The target is a BON domain-containing protein from unclassified Alphaproteobacteria, and the sequence used here may be just one domain of it. Its site is a largely helical surface, bordered by a loop, where hydrophobic side chains lie among charged ones.

Target sequence: MRTDAEIIKNVKYILENDPGLDATHILVDVKNGIVTLTGTVHSSTAKWMAKEAVKHVSGVREIIEELQIAPVL

Starting binder, an antibody Fv: VH: QVQLQQSGPELVRPGVSVKISCKGSGYTFTKSSMHWVKQSHAKSLEWIGVFYIEHDYINYNQKFKGRATMTVDKSSSTAYMELARLTSEDSAIYYCARAKSDDSINYPMDYWGQGTSVTVSS VL: DIVLTQSPASLAVSLGQRATISCRASESIAALYTNGLNWFQQKPGQPPKLLISAVSKRASGVPARFIGSGSGTDFSLNIHPVEEDDTAMYFCQQEIPFRVTFGGGTKLEIK

Backbone model:
Amino acid sequence: MRTDAEIIKNVKYILENDPGLDATHILVDVKNGIVTLTGTVHSSTAKWMAKEAVKHVSGVREIIEELQIAPVL
Amino acid sequence: QVQLQQSGPELVRPGVSVKISCKGSGYTFTKSSMHWVKQSHAKSLEWIGVFYIEHDYINYNQKFKGRATMTVDKSSSTAYMELARLTSEDSAIYYCARAKSDDSINYPMDYWGQGTSVTVSS
Amino acid sequence: DIVLTQSPASLAVSLGQRATISCRASESIAALYTNGLNWFQQKPGQPPKLLISAVSKRASGVPARFIGSGSGTDFSLNIHPVEEDDTAMYFCQQEIPFRVTFGGGTKLEIK
């Protein structure tokens, strides 16, 4: 069984290593295997990929996705 | 009856490009991802990249980034992979392989095309 | 990048016996993704065919004699009893959505 600390580490690793995703403004919180993603991404595609990449990380039970789309200015 | 029909064999000279097609049928093309895989003479398999079609999300293997270009034509349910600046090391069989992505990106490559042989000769 | 090392590179197994093919990952796949390891069969002159997904889930039409197992960095494909039609190359494959790697393959022959 994964601890929440292990899940946070793995989620951050997955998000940071996706070459098509800018994860610098994504914030990750985990409680009891429930991952909450907040912050910003640049597109609806990036929002979709962030959620999809995380939901299969070992120990993740549920994802609460609250990312905002902040167009590059 | 999922089917992936690839374009025919290519015999090309070094330095040119090749563009391989892969037409999907028997499933919802846009609710899928398309992978491209190279198989060399040593039988090794090498992943080129994936195109998540509905979301227009593309990831390339770093080894092929800048030489491989994956595109899709949703109206004809056809995926393409173009490989530029060919050398003899690119002589291989190239496969397309689909995965369903309408529920999850964790679906495996469950249906493969027949392969397209590319021969680069001087 | 996750390197998958298969062993043996080839094996010959008598009809009806057990074939065991190992796949070792350079990093723990179960630590990152729950079900990140697949097995493919490739018969001569054919494209690869999915045998096993999610470590142990047989694909549609795959006989029960194909058994995938493992966790962490160590995975195996067991074939028992081996049948003549099982002559093929076998590949393990890991899937992280943006990074896919294959094992080097294992040739199975029926002696």

All structures here are computed, as is every judgment of whether binding rises, falls or holds; nothing is measured. Numbering runs sequentially along each chain rather than by an antibody scheme. Binder residues are marked heavy or light, and all others belong to the target.

At the start, CDR-L1 lies against Asn10, Tyr13, Ile14 and the stretch from His56 to Ser58, while CDR-H2 and CDR-H3 gather around Trp48. Each variant is made from the working design, the best so far, and compared with it.

The first variant changes light Lys57 to Asn, at a CDR-L2 position with no lasting target contact. The replacement leaves predicted affinity about the same, and it is not kept. Asparagine makes no lasting contact either, which probably explains the indifference.

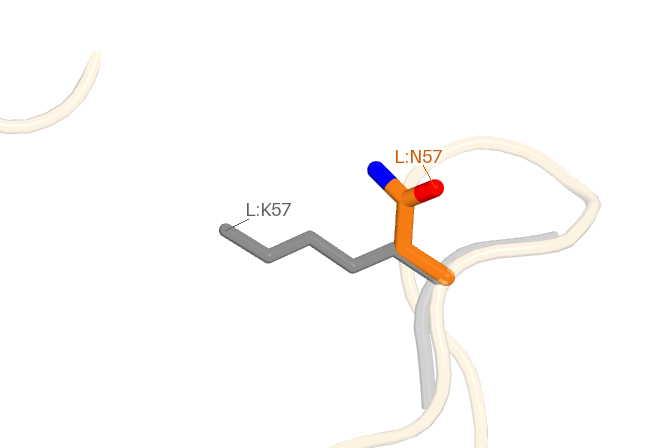
Light Lys57 to Asn, with the old side chain gray and the new one orange; target residues, blue in close-ups, are too distant to appear here. The close-ups each come from a single predicted structure, whose polar contacts are dashed; some don't hold up in repeat predictions, and the text doesn't count them.

The next combines heavy Tyr52 to Gly, heavy Asn106 to Tyr and light Ile96 to Leu. The old residues respectively rest on Trp48, rest on His56 and graze Ile14. With these replacements, predicted binding goes down. No reliable pose emerges. Losing an aromatic ring beside Trp48 is a plausible cost, but the three effects cannot be separated.

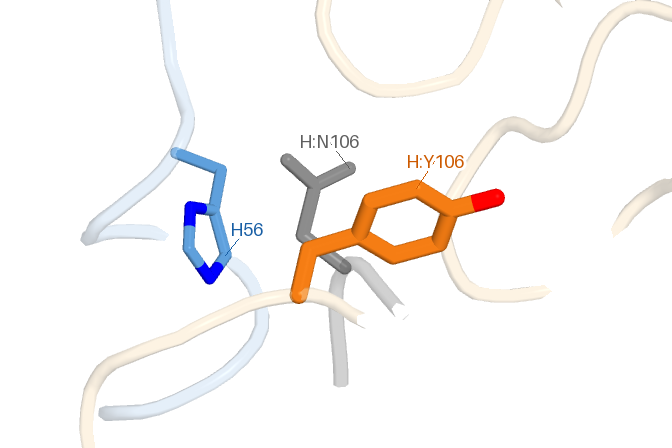
Heavy Asn106 to Tyr beside His56, with the variant laid onto the earlier design's pose.

Heavy Ala99 to Glu alters a CDR-H3 residue that has no persistent contact with the target. The computed call is better, and this becomes the working design. The glutamate makes no persistent contact itself, but the pose shifts. Light Leu32 gains packing on Ile14 and a further backbone hydrogen bond to Ser58, and light Phe98 reaches Trp48. Heavy Tyr57 gives up Asp18, Gly20 and Thr45. The benefit seems indirect, perhaps a reseating of the loops around the larger, charged side chain.

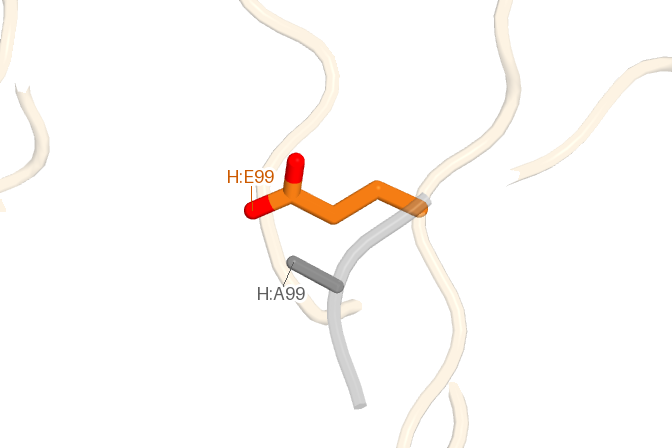
Heavy Ala99 to Glu, with no target residue near enough to draw.

Light Phe98 to Val changes a CDR-L3 ring that now lies against Trp48, Met49 and Glu52. Its predicted effect on binding is unfavorable. Valine keeps no stable hold on the target, suggesting that hydrophobic character alone is insufficient without the ring's reach and breadth.

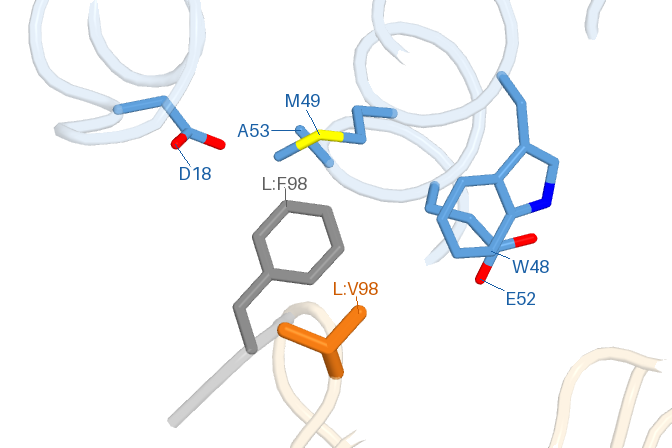
Light Phe98 to Val, with Asp18, Trp48, Met49, Glu52 and Ala53.

Light Tyr33 to Ile replaces a CDR-L1 residue that sits against Ile14, His56 and Val57 and hydrogen bonds to the Ala53 backbone. In the model, this appears to compromise binding severely. Isoleucine retains only His56. A short, branched side chain probably cannot span the two helical segments as the tyrosine does, and it has no hydroxyl to offer.

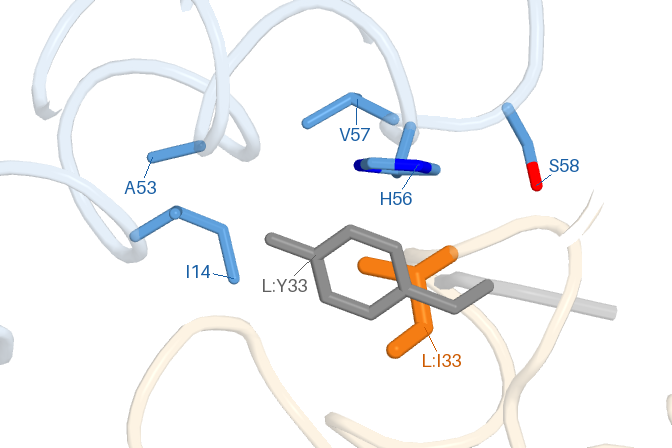
Light Tyr33 to Ile among Ile14, Ala53, His56, Val57 and Ser58.

Another variant joins heavy Tyr57 to Trp, heavy Asp102 to Glu and light Tyr33 to His. Heavy Tyr57 covers Trp48 and Met49, heavy Asp102 brushes Lys55, and light Tyr33 bridges Ile14, His56 and Val57. Together the replacements sharply decrease predicted affinity, and the binder cannot be placed with confidence. The smaller, more polar histidine may suit Ile14 and Val57 poorly, though either heavy-chain replacement could contribute.

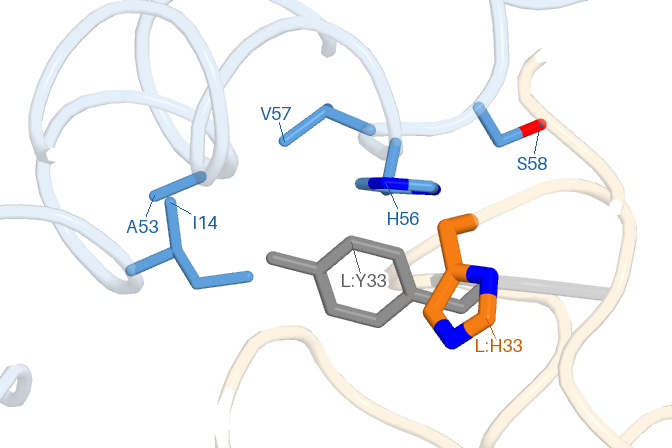
Light Tyr33 to His, with Ile14, Ala53, His56, Val57 and Ser58.

Heavy His55 to Leu comes with light Leu32 to Asp and light Tyr33 to Phe. The histidine packs and hydrogen bonds with Trp48, the leucine lies on Asn10, Tyr13 and Ile14, and the tyrosine bonds to the Ala53 backbone. If you make all three, predicted binding falls steeply, with no dependable pose. A carboxylate in a hydrophobic contact is a likely liability, as are two lost hydrogen-bonding groups. Whether phenylalanine alone would serve remains open.

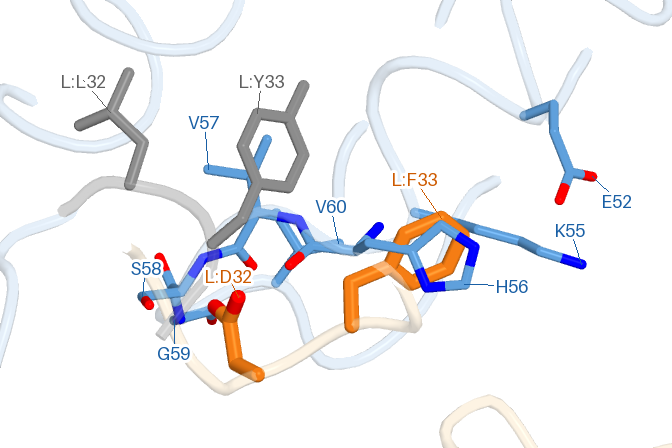
Light Leu32 to Asp and light Tyr33 to Phe near Glu52 and Lys55 through Val60, with the variant laid onto the earlier design's pose.

Next come heavy Ile105 to Leu, heavy Pro108 to Ala and light Val55 to Gly. In the current pose the isoleucine only skims Lys55 and His56, and the other two have no regular target partner. The computed verdict is worse. Heavy Leu105 meets Arg61 and heavy Tyr107 settles on Lys55, so the contacts do not explain the decline.

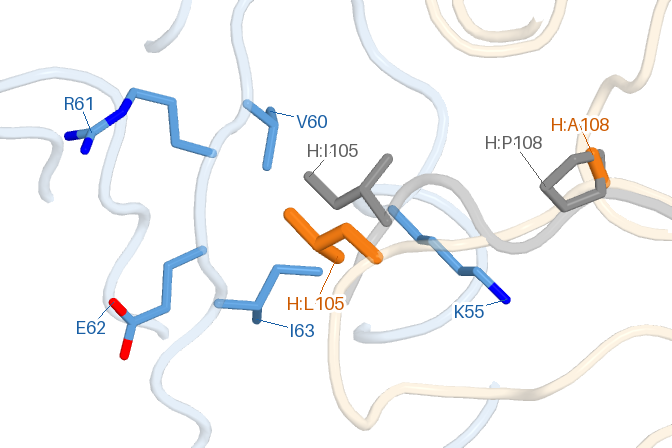
Heavy Ile105 to Leu and heavy Pro108 to Ala near Lys55 and Val60 through Ile63, with the old binder laid onto the new pose.

Light Pro97 to Ile changes a CDR-L3 residue resting on Glu52 and Ala53. The modelled effect on binding is unfavorable. Isoleucine keeps Ala53 but loses Glu52. Proline's compact ring may fit this helix better, and its constrained backbone may help position light Phe98.

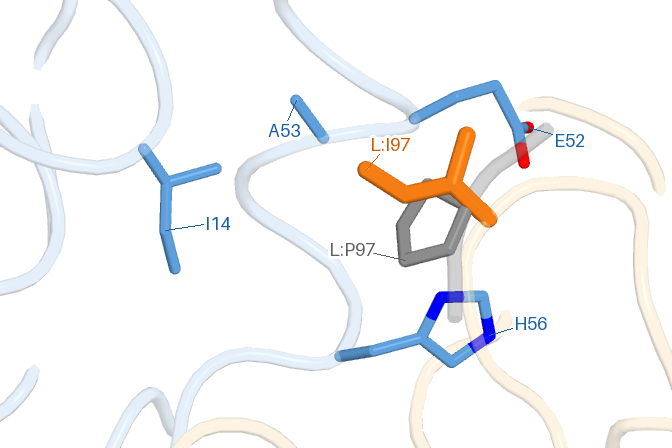
Light Pro97 to Ile, with Ile14, Glu52, Ala53 and His56.

Heavy Tyr52 to Arg, heavy Tyr57 to Asp and light Thr34 to Val are made together. Both CDR-H2 tyrosines contact Trp48, and the threonine hydrogen bonds to Ser58. By prediction, the set appears to weaken binding greatly. No trustworthy pose results. Charged groups probably substitute poorly for rings around Trp48, and valine lacks threonine's hydroxyl, but neither cost is isolated.

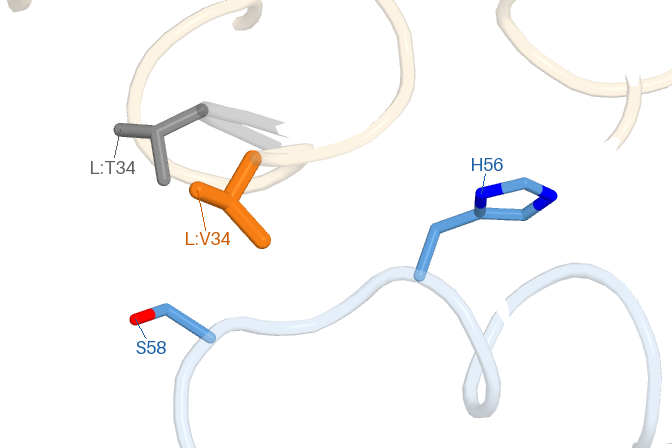
Light Thr34 to Val beside His56 and Ser58.

A heavy-chain variant combines heavy Tyr57 to Ser, heavy Asp102 to Ala and heavy Ser104 to Gly. The tyrosine lies over Trp48 and Met49, while the two CDR-H3 residues only graze Lys55. These changes greatly decrease expected affinity and leave the pose uncertain. Lost aromatic packing could be responsible, as could a more flexible CDR-H3.

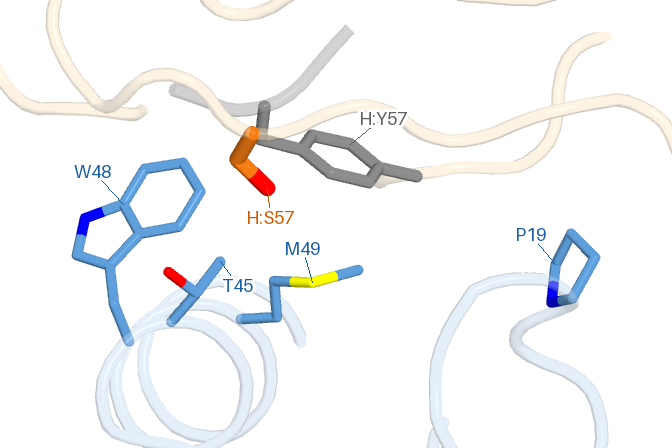
Heavy Tyr57 to Ser, with Pro19, Thr45, Trp48 and Met49.

Heavy Tyr57 to Met is then tried with light Ala31 to Tyr and light Leu32 to Thr. Besides the tyrosine's contacts at Trp48 and Met49, this involves the alanine's backbone bond to Arg2 and the leucine's packing on Asn10, Tyr13 and Ile14. Make these replacements and modelled binding goes far down. No convincing pose is found. Adding bulk at one CDR-L1 position while trimming its neighbor may unseat the loop, although heavy Met57 could also matter.

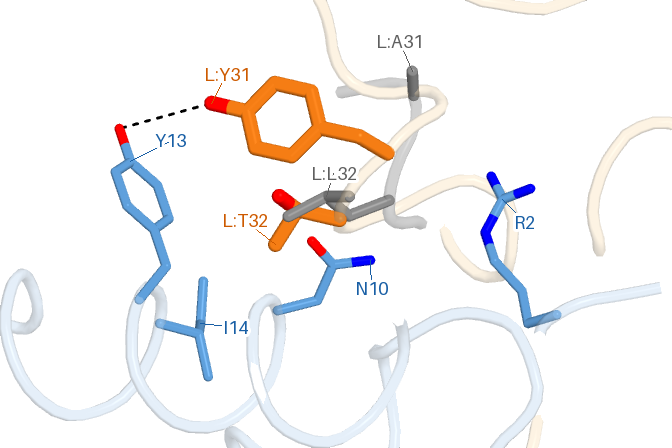
Light Leu32 to Thr and light Ala31 to Tyr, with Arg2, Asn10, Tyr13 and Ile14.

A light-chain variant combines light Ile29 to Val, light Tyr33 to Arg and light Pro97 to Asp. The isoleucine has no settled target contact, the tyrosine touches Ile14, His56 and Val57, and the proline meets Glu52 and Ala53. The predicted call is far worse, with no reliable placement of the binder. In the earlier pose, arginine would face a largely nonpolar patch and aspartate would approach acidic Glu52, both plausible penalties.

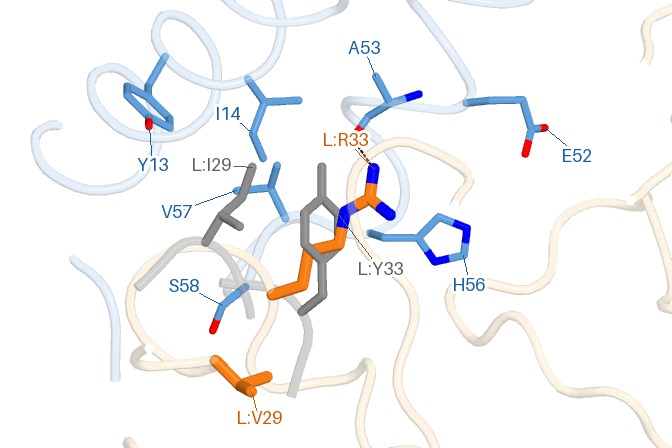
Light Tyr33 to Arg and light Ile29 to Val, with Tyr13, Ile14, Glu52, Ala53 and His56 through Ser58.

Light Leu32 to Arg changes only the residue that covers Asn10, Tyr13 and Ile14 and bonds through its backbone to Ser58. The computed effect on binding is unfavorable. Arginine keeps Asn10, Tyr13 and the backbone pairing with Ser58, and adds a hydrogen bond to Asn10. Elsewhere, heavy Asp103 forms a salt bridge with Lys51 and light Thr34 leans on Ser58. These gains apparently fail to repay the loss of Ile14 and the other bond to Ser58.

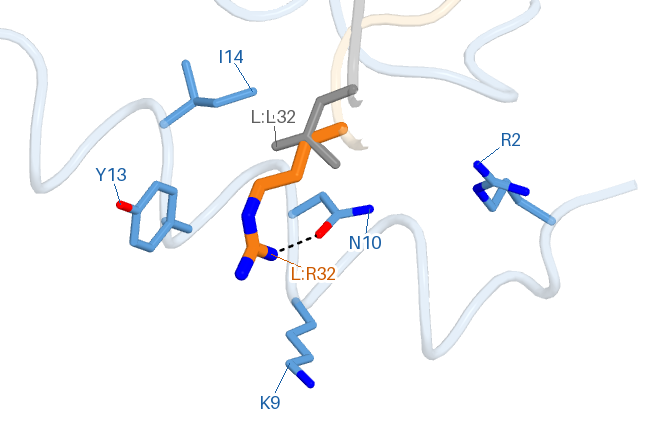
Light Leu32 to Arg, with Arg2, Lys9, Asn10, Tyr13 and Ile14.

Heavy Tyr57 to Leu, heavy Asp102 to Pro and heavy Ser104 to Asn revisit the ring on Trp48 and Met49 and the two residues skimming Lys55. In the calculation, they appear to damage binding badly. Yet leucine keeps both partners, proline reaches Trp48 and Lys55, and asparagine meets Glu62 and Ile63, bonding to the latter's backbone. The cost may lie elsewhere: heavy Glu99 and light Glu95 now sit near the like-charged Glu52, and light Leu32 loses a backbone bond to Ser58.

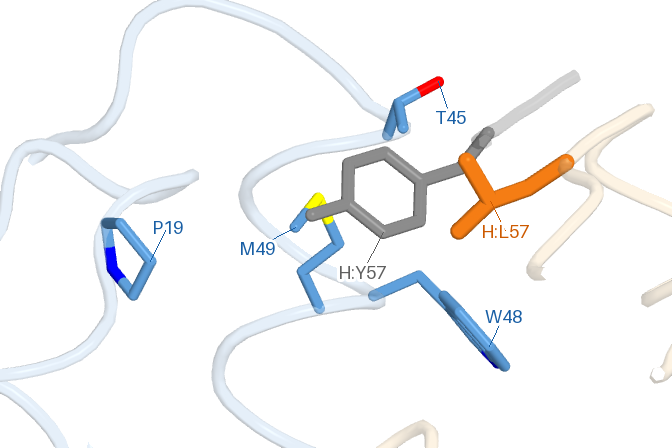
Heavy Tyr57 to Leu, with Pro19, Thr45, Trp48 and Met49.

Heavy Pro108 to Gly is combined with light Leu32 to Ile and light Leu37 to Met. Only light Leu32 consistently engages the target, at Asn10, Tyr13, Ile14 and Ser58. The combination increases predicted affinity, and all three enter the working design. Isoleucine trades Ile14 for Val57 while preserving the backbone bonds to Ser58, and light Pro97 gains His56. Unlike arginine, it keeps this contact nonpolar, which may help, but the other replacements could equally act through loop shape.

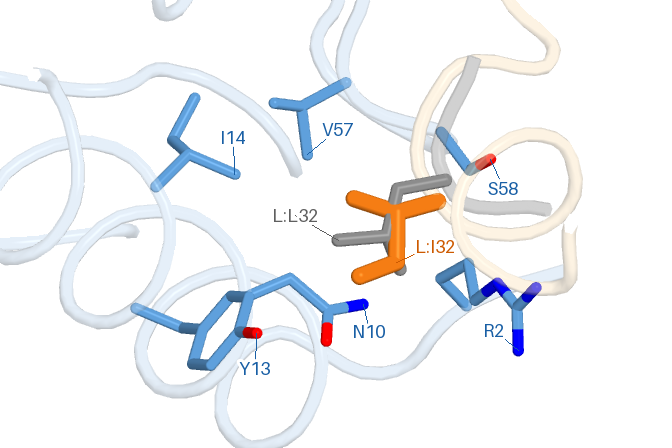
Light Leu32 to Ile, with Arg2, Asn10, Tyr13, Ile14, Val57 and Ser58.

Heavy Lys100 to Arg is combined with heavy Tyr107 to Phe and light Val55 to Leu. The lysine just brushes the target's Lys55, and the others have no sustained contact. With these made, predicted binding goes up, and all three are carried forward. Heavy Phe107 lies against Lys55 and His56, and the backbone of heavy Asp102 gains a hydrogen bond to Lys55. Neither heavy Arg100 nor light Leu55 holds a contact. The ring's new packing is the most direct explanation, though no variant tests it alone.

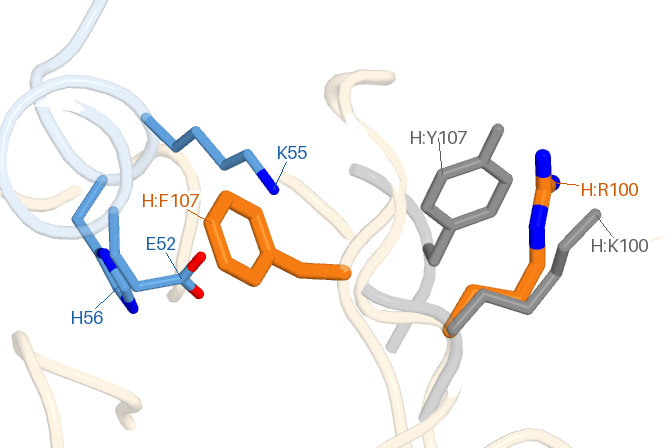
Heavy Tyr107 to Phe and heavy Lys100 to Arg, with Glu52, Lys55 and His56.

This working design is the best overall, with a confidently modelled interface and far better predicted binding than the start. It carries heavy Glu99, heavy Arg100, heavy Phe107 and heavy Gly108, with light Ile32, light Met37 and light Leu55.

Final sequence: VH: QVQLQQSGPELVRPGVSVKISCKGSGYTFTKSSMHWVKQSHAKSLEWIGVFYIEHDYINYNQKFKGRATMTVDKSSSTAYMELARLTSEDSAIYYCARERSDDSINFGMDYWGQGTSVTVSS VL: DIVLTQSPASLAVSLGQRATISCRASESIAAIYTNGMNWFQQKPGQPPKLLISALSKRASGVPARFIGSGSGTDFSLNIHPVEEDDTAMYFCQQEIPFRVTFGGGTKLEIK

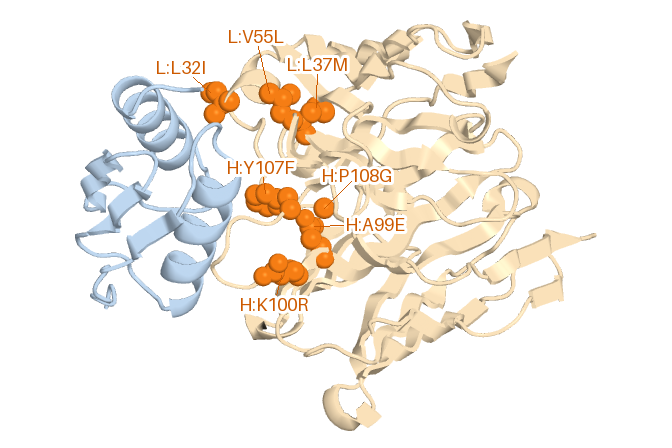
The whole final complex, with the target pale blue, the binder pale orange and side chains that differ from the start as orange spheres.

The predictions favor a binder anchored by CDR-L1. Light position 32 suits an aliphatic side chain against Asn10 and Tyr13, with its backbone bonded to Ser58. Light position 33 suits tyrosine across Ile14, His56 and Val57. Beside them, light Thr34 and light Asn35 supply hydrogen bonds along Lys55 to Val60, though neither is tested alone. In CDR-L3, the models prefer compact light Pro97 at Ala53 and aromatic light Phe98 on Trp48, Met49 and Glu52.

On the heavy chain, where most evidence comes from combined replacements, the favored arrangement keeps the rings of heavy Tyr52, heavy His55 and heavy Tyr57 around Trp48. It sets heavy Phe107 on Lys55 and His56, aliphatic heavy Ile105 toward Arg61 and Ile63, and acidic heavy Asp103 at Lys51. Heavy Glu99 is favored despite having no lasting contact. The predictions discourage shrinking the interface aromatics, placing charges on the hydrophobic patches and, more tentatively, crowding acidic groups near Glu52. Added contacts alone do not assure better predicted binding.